User: The target is a SLAP domain-containing protein from Alkalibacillus.

Target sequence: MQKLVYERNWENNLAEKDRNYIEEIFDNLSFDHSRKVDFTYLWQAINHRDDLLVTAIVHNLSGEDVLFNETVVEYVGVAKNQFSLPVTLNAHTSMPWTFIFPSYKSAEKVSELVAPELE

Starting nanobody, numbered sequentially along the chain: QVQLVESGGGLVQAGGSLRLSCAASGRTSSIYAMGWFRQAQGKEREFVATIELSDGDTYYTNSVKGRFTISRDDATNTVYLQMNSLKPEDTAIYYCAAESGEGTYLRFMAELYSYWGQGTQVTVSS

Folding the sequences together gives this model.
Amino acid sequence: MQKLVYERNWENNLAEKDRNYIEEIFDNLSFDHSRKVDFTYLWQAINHRDDLLVTAIVHNLSGEDVLFNETVVEYVGVAKNQFSLPVTLNAHTSMPWTFIFPSYKSAEKVSELVAPELE
Amino acid sequence: QVQLVESGGGLVQAGGSLRLSCAASGRTSSIYAMGWFRQAQGKEREFVATIELSDGDTYYTNSVKGRFTISRDDATNTVYLQMNSLKPEDTAIYYCAAESGEGTYLRFMAELYSYWGQGTQVTVSS
């Protein structure tokens, strides 16, 4: 059974409306267990430094713990970067996270992330 | 370019109150949110509070809810943080921050704030 967890900074600071939105989305998901790791897009923003910030729920759909360590994540056809998350994502656990792609000026919305190295 | 100047910090007894001010100047028409972060010695900078300038919505870290109130004066481009029932754990340098980016994003992420003040020290004695 898939569980939703929050990293400590998110747990302490996430606004009630955003928590409710994330939990509503999560509660209505169907998972494709042919994938080890999958993503559910939530929203994106561009800051003043032209960083593209893509927020998604990261799903570990496998029976083993997954660690993002300098792991490539691609916002499909738009940008990619390497990420190290501060926590191990336990088996069958989902967690929201924001992926930052520097020096990107387009607000194109494709709503799809992948981590090819973790397939 | 936006400049942010904080004031109002100081030394106060536990249980006391302080009011911080942050005056924004320069090209302030592009700012969508203003808020406060704090950094205690030896710790990471943490989110305190933010106010959205379009609708006045406010956001707080859990540890200050009910004790701190963020507000703004539209006429002077000034944001205030009223800090009541202060605790020794509130001791930190308090930084004003302003955000001018587009789109939907989380208010607690320091990476989303483009402009920062120099900080004002708040010390709460037991």

Reply: All structures and binding effects here come from computer modelling, not measurement.

User: What do T104->D and Y105->F in the binder's CDR3 do?

Reply: The pair is predicted to be neutral, so the parent sequence stays. T104 lies against target W43 and forms a backbone hydrogen bond with target Q44, while Y105 rests on target A45. Both replacements merely graze the target, apparently at little cost.

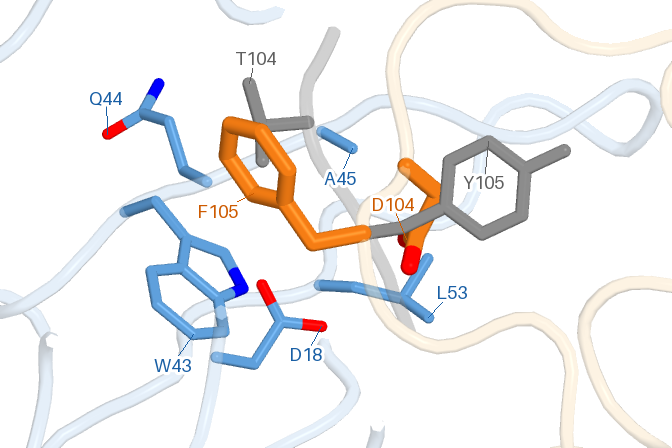
T104->D and Y105->F near target D18, W43, Q44 and A45, with old side chains gray, new ones orange and target residues blue. In every panel, a dashed line is a polar contact in that particular model; the text counts only contacts that most of the models share.

User: What about F108->N with E111->D, also in CDR3?

Reply: The predicted effect is strongly negative, and both are dropped. F108 normally nestles against target N9, W10, N13 and L14, while E111 touches target I100 and bonds through its backbone to target N47 and R49. The mutant cannot be placed reliably. Losing the aromatic ring is a plausible cause, though neither mutation is isolated.

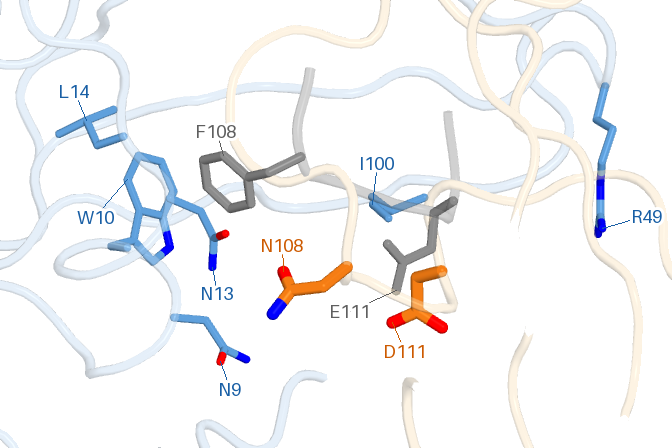
F108->N and E111->D with target W10, N13, L14, R49 and I100.

User: Next, L106->W and Y115->E in the same loop?

Reply: Predicted affinity is lower, so the parent sequence stands. Tryptophan keeps leucine's contacts with target W10 and W43, reaches target L14 and I22, and hydrogen-bonds to target T55. However, E115 loses tyrosine's packing and hydrogen bond with target H48. That loss may outweigh the gains, or tryptophan may crowd its site.

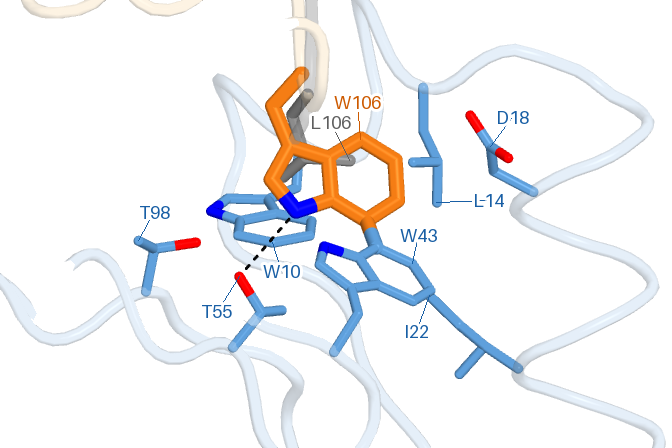
L106->W among target W10, L14, I22, W43 and T55.

User: And M34->V in CDR1?

Reply: It is predicted to be harmless but no help, and is not kept. Neither residue makes lasting contact with the target.

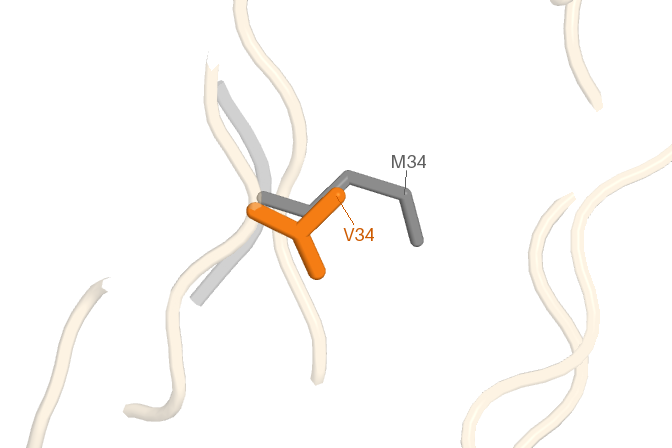
M34->V, with no target residue close enough to draw.

User: How do L106->K and L112->S in CDR3 fare?

Reply: They come out far behind in the prediction and are discarded. K106 forms a salt bridge with target D18 and still touches target W43, but leaves target W10. S112 hardly reaches target L53, which leucine packs against. An ion pair probably cannot replace this hydrophobic packing.

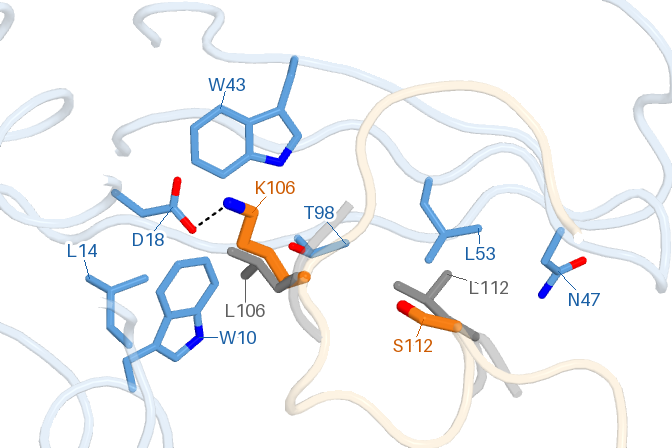
L106->K and L112->S near target W10, D18, W43 and L53.

User: What happens with Y105->R alone?

Reply: It is predicted to be beneficial and joins the parent sequence. Position 105 trades target A45 for target W43, which binder T104 stops packing against. Arginine's long, positively charged side chain may suit that aromatic ring and the nearby acidic target D18.

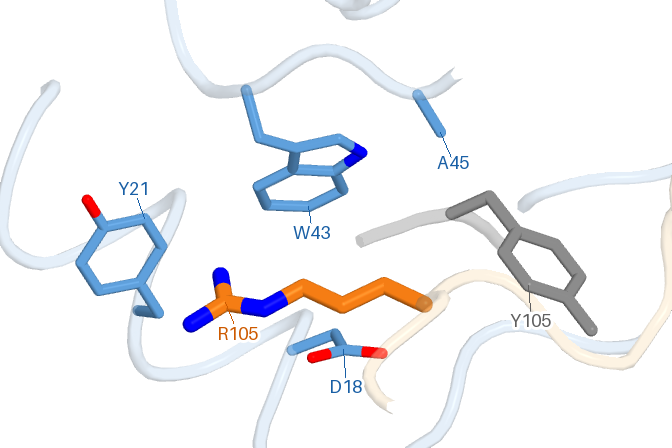
Y105->R beside target D18, Y21, W43 and A45.

User: Now M109->Y with E111->N in CDR3?

Reply: Predicted affinity is much lower, and neither is retained. Y109 exchanges methionine's packing on target T98 for a hydrogen bond to target W10. N111 loses target I100, and its backbone bond shifts from target N47 to R49. The lost packing may matter, or tyrosine may be too bulky.

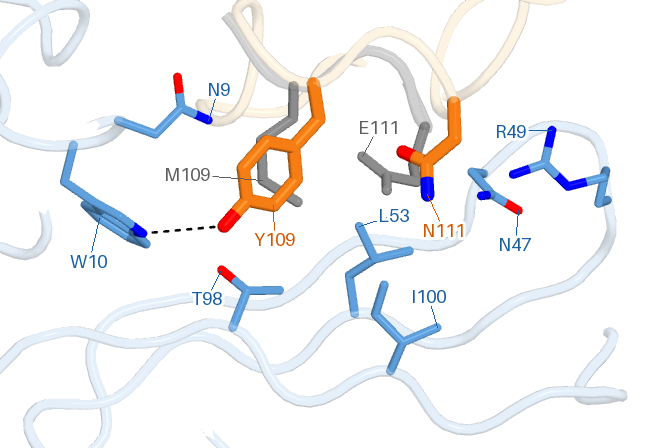
M109->Y and E111->N with target W10, N47, R49, T98 and I100.

User: What does the round with A110->Q and S114->H in CDR3 show?

Reply: The predicted effect is positive, so both carry forward. Position 110 has no persistent target contact either way, and H114 sits against target H48 as serine does. Histidine could offer a broader surface, but the contacts do not explain the gain or assign it to either mutation.

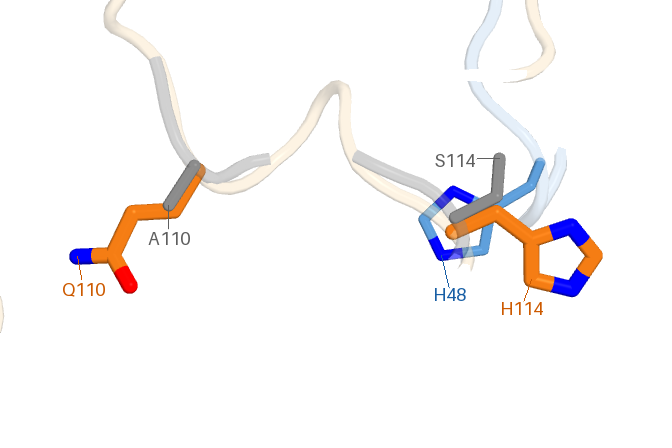
A110->Q and S114->H with target H48.

User: And S100->T with H114->D, at the two ends of that loop?

Reply: These are predicted to be harmful and are left out. Position 100 still only brushes target H48, and D114 still rests against it. Binder E111 even gains a backbone bond to target R49, so the contacts give no clear reason for the decline.

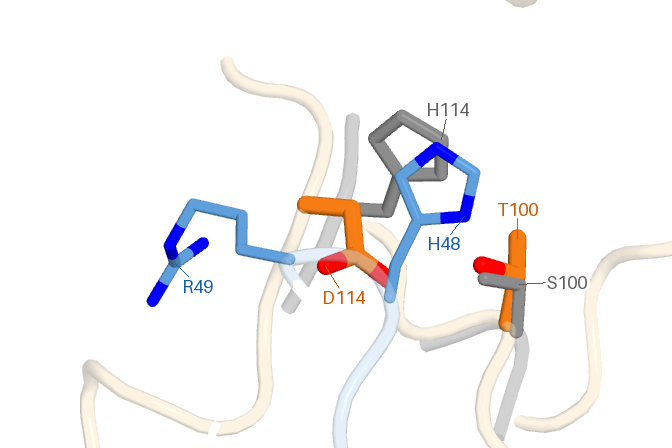
S100->T and H114->D near target H48 and R49.

User: What about E52->Y in CDR2 with R105->E?

Reply: The pair is predicted to be strongly deleterious, leaving the parent sequence unchanged. There, R105 now forms a salt bridge with target D18. Glutamate pairs with target K17 instead, but puts its negative charge beside that aspartate, and repulsion probably contributes. Y52 also loses a faint contact with target K17.

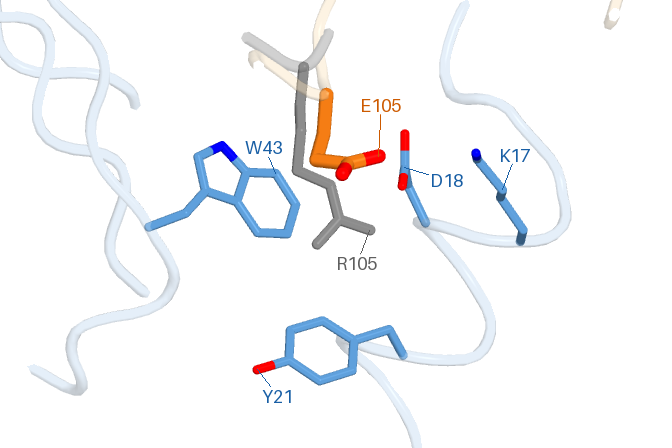
R105->E among target K17, D18, Y21 and W43.

User: How does E111->R do on its own?

Reply: It comes out behind in the prediction and is set aside. Arginine preserves the backbone bond to target N47 and the packing on target I100, and adds a salt bridge with target D51. It also approaches the positive target R49, a repulsion that may outweigh the new pairing.

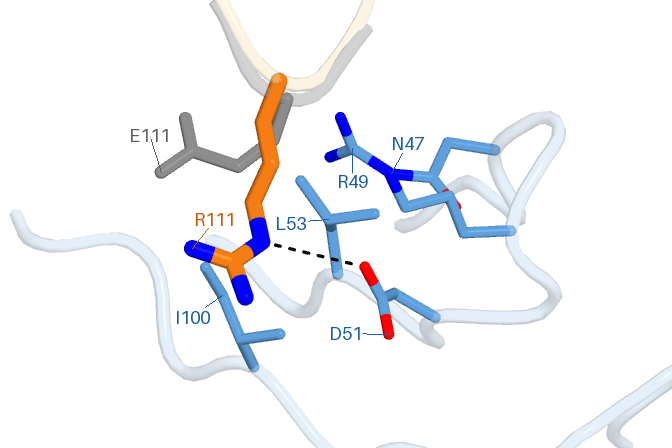
E111->R with target N47, R49, D51 and I100.

User: And R105->Y together with F108->T?

Reply: Predicted affinity is far lower, so neither stays. The mutant has no dependable placement, and gives up both arginine's salt bridge with target D18 and phenylalanine's fit against target W10, N13 and L14. Since the starting design accommodates Y105, suspicion falls mainly on losing F108, though this is not isolated.

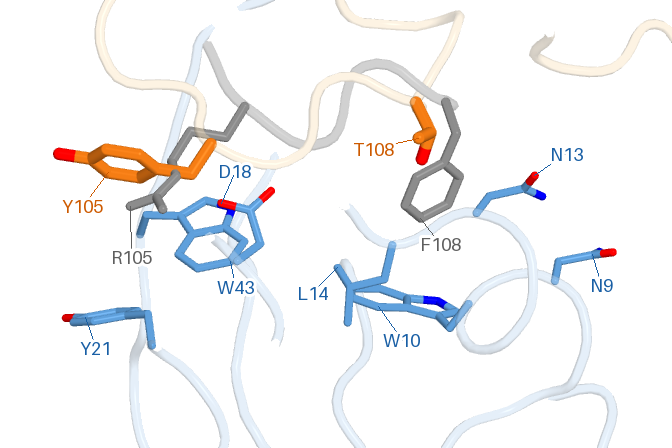
R105->Y and F108->T near target W10, N13, L14, D18 and W43.

User: What does T104->D do by itself?

Reply: The predicted effect is negligible, and threonine remains. Both residues lie against target A45, and the added charge finds no partner.

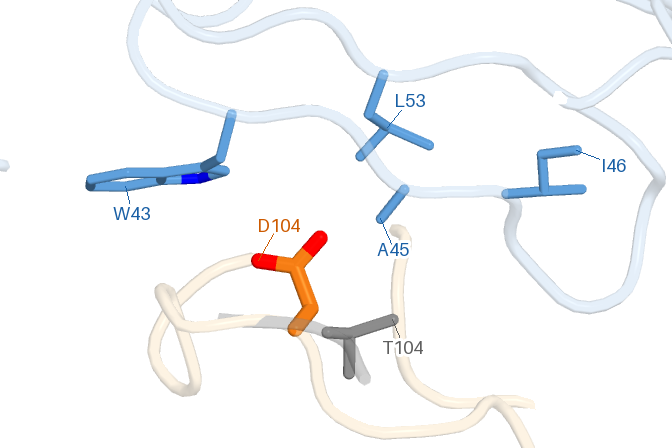
T104->D beside target W43, A45 and I46.

User: What about G103->D in CDR3 with R105->F?

Reply: They are predicted to be helpful, and both enter the parent sequence. Where glycine has no steady contact, D103 packs against and hydrogen-bonds to target W43. F105 gives up the salt bridge but spreads across target D18, Y21, I22 and W43, a largely nonpolar patch suited to a ring.

Binder T104 leaves target A45 and hydrogen-bonds to target K17, which loses its bond to binder Y59. The backbone of binder L106 also bonds to target D18. Phenylalanine at 105 brings no predicted gain in the first round, alongside D104, so its value may depend on its neighbours.

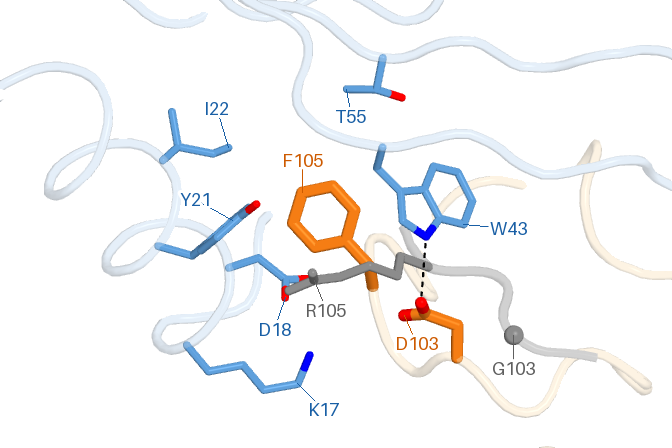
G103->D and R105->F with target K17, D18, Y21, I22 and W43.

User: And F105->W with M109->Y?

Reply: The predicted effect is sharply negative, and both are dropped. W105 loses target I22, binder D103 lets go of target W43, and binder T104 loses a hydrogen bond to target K17. Y109 keeps target T98 and adds target L53. The larger rings may displace the loop, but either could be responsible.

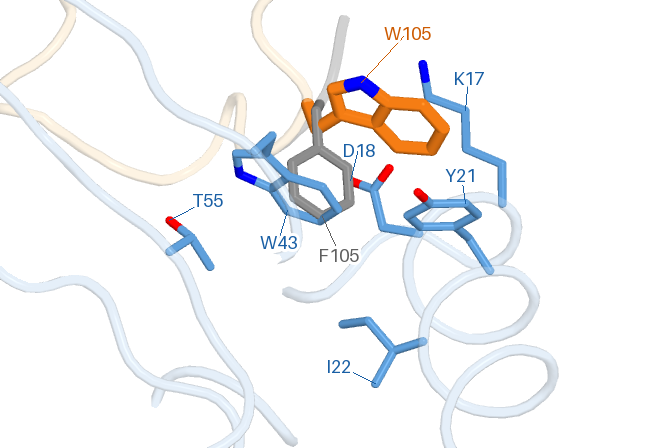
F105->W among target K17, D18, Y21, I22 and W43.

User: Which design is best overall, and what does this target want?

Reply: The best carries G103->D, Y105->F, A110->Q and S114->H. It comes out far ahead of the start in the prediction, with a confidently modelled interface.

Final sequence: QVQLVESGGGLVQAGGSLRLSCAASGRTSSIYAMGWFRQAQGKEREFVATIELSDGDTYYTNSVKGRFTISRDDATNTVYLQMNSLKPEDTAIYYCAAESGEDTFLRFMQELYHYWGQGTQVTVSS

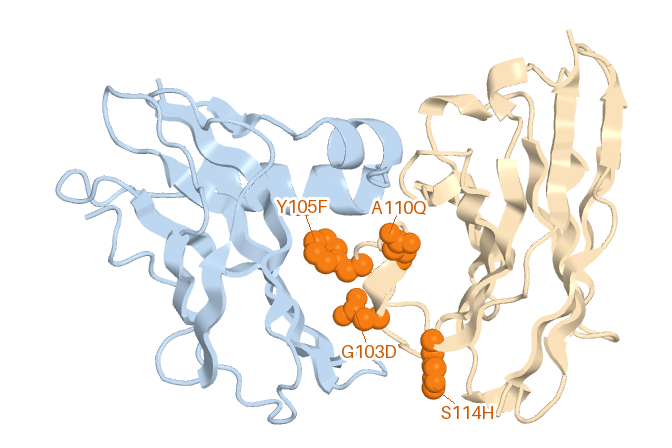
The final complex, with the target pale blue, the binder pale orange and side chains that differ from the start as orange spheres.

The predictions favor a hydrophobic CDR3 core: F108 against target W10, N13 and L14, L106 against target W10, W43 and T55, M109 on target T98, and L112 on target W43 and L53. Binder F105, paired with D103, covers the patch around target Y21, I22 and W43.

Around that core, they favor polar partners: binder D103 for target W43, T104 for target K17, E111 for target N47 through its backbone, and H114 against target H48. Binder F47, Y59, T61 and N62, never varied, contact the target between E11 and K17.

The predictions disfavor arginine at binder 111, near target R49. From paired mutations only, they also warn against glutamate at binder 105 beside target D18, polar replacements for L106, F108 or L112, and bulkier rings at 105, 106 or 109. An extra salt bridge or more contacts alone does not ensure higher predicted affinity.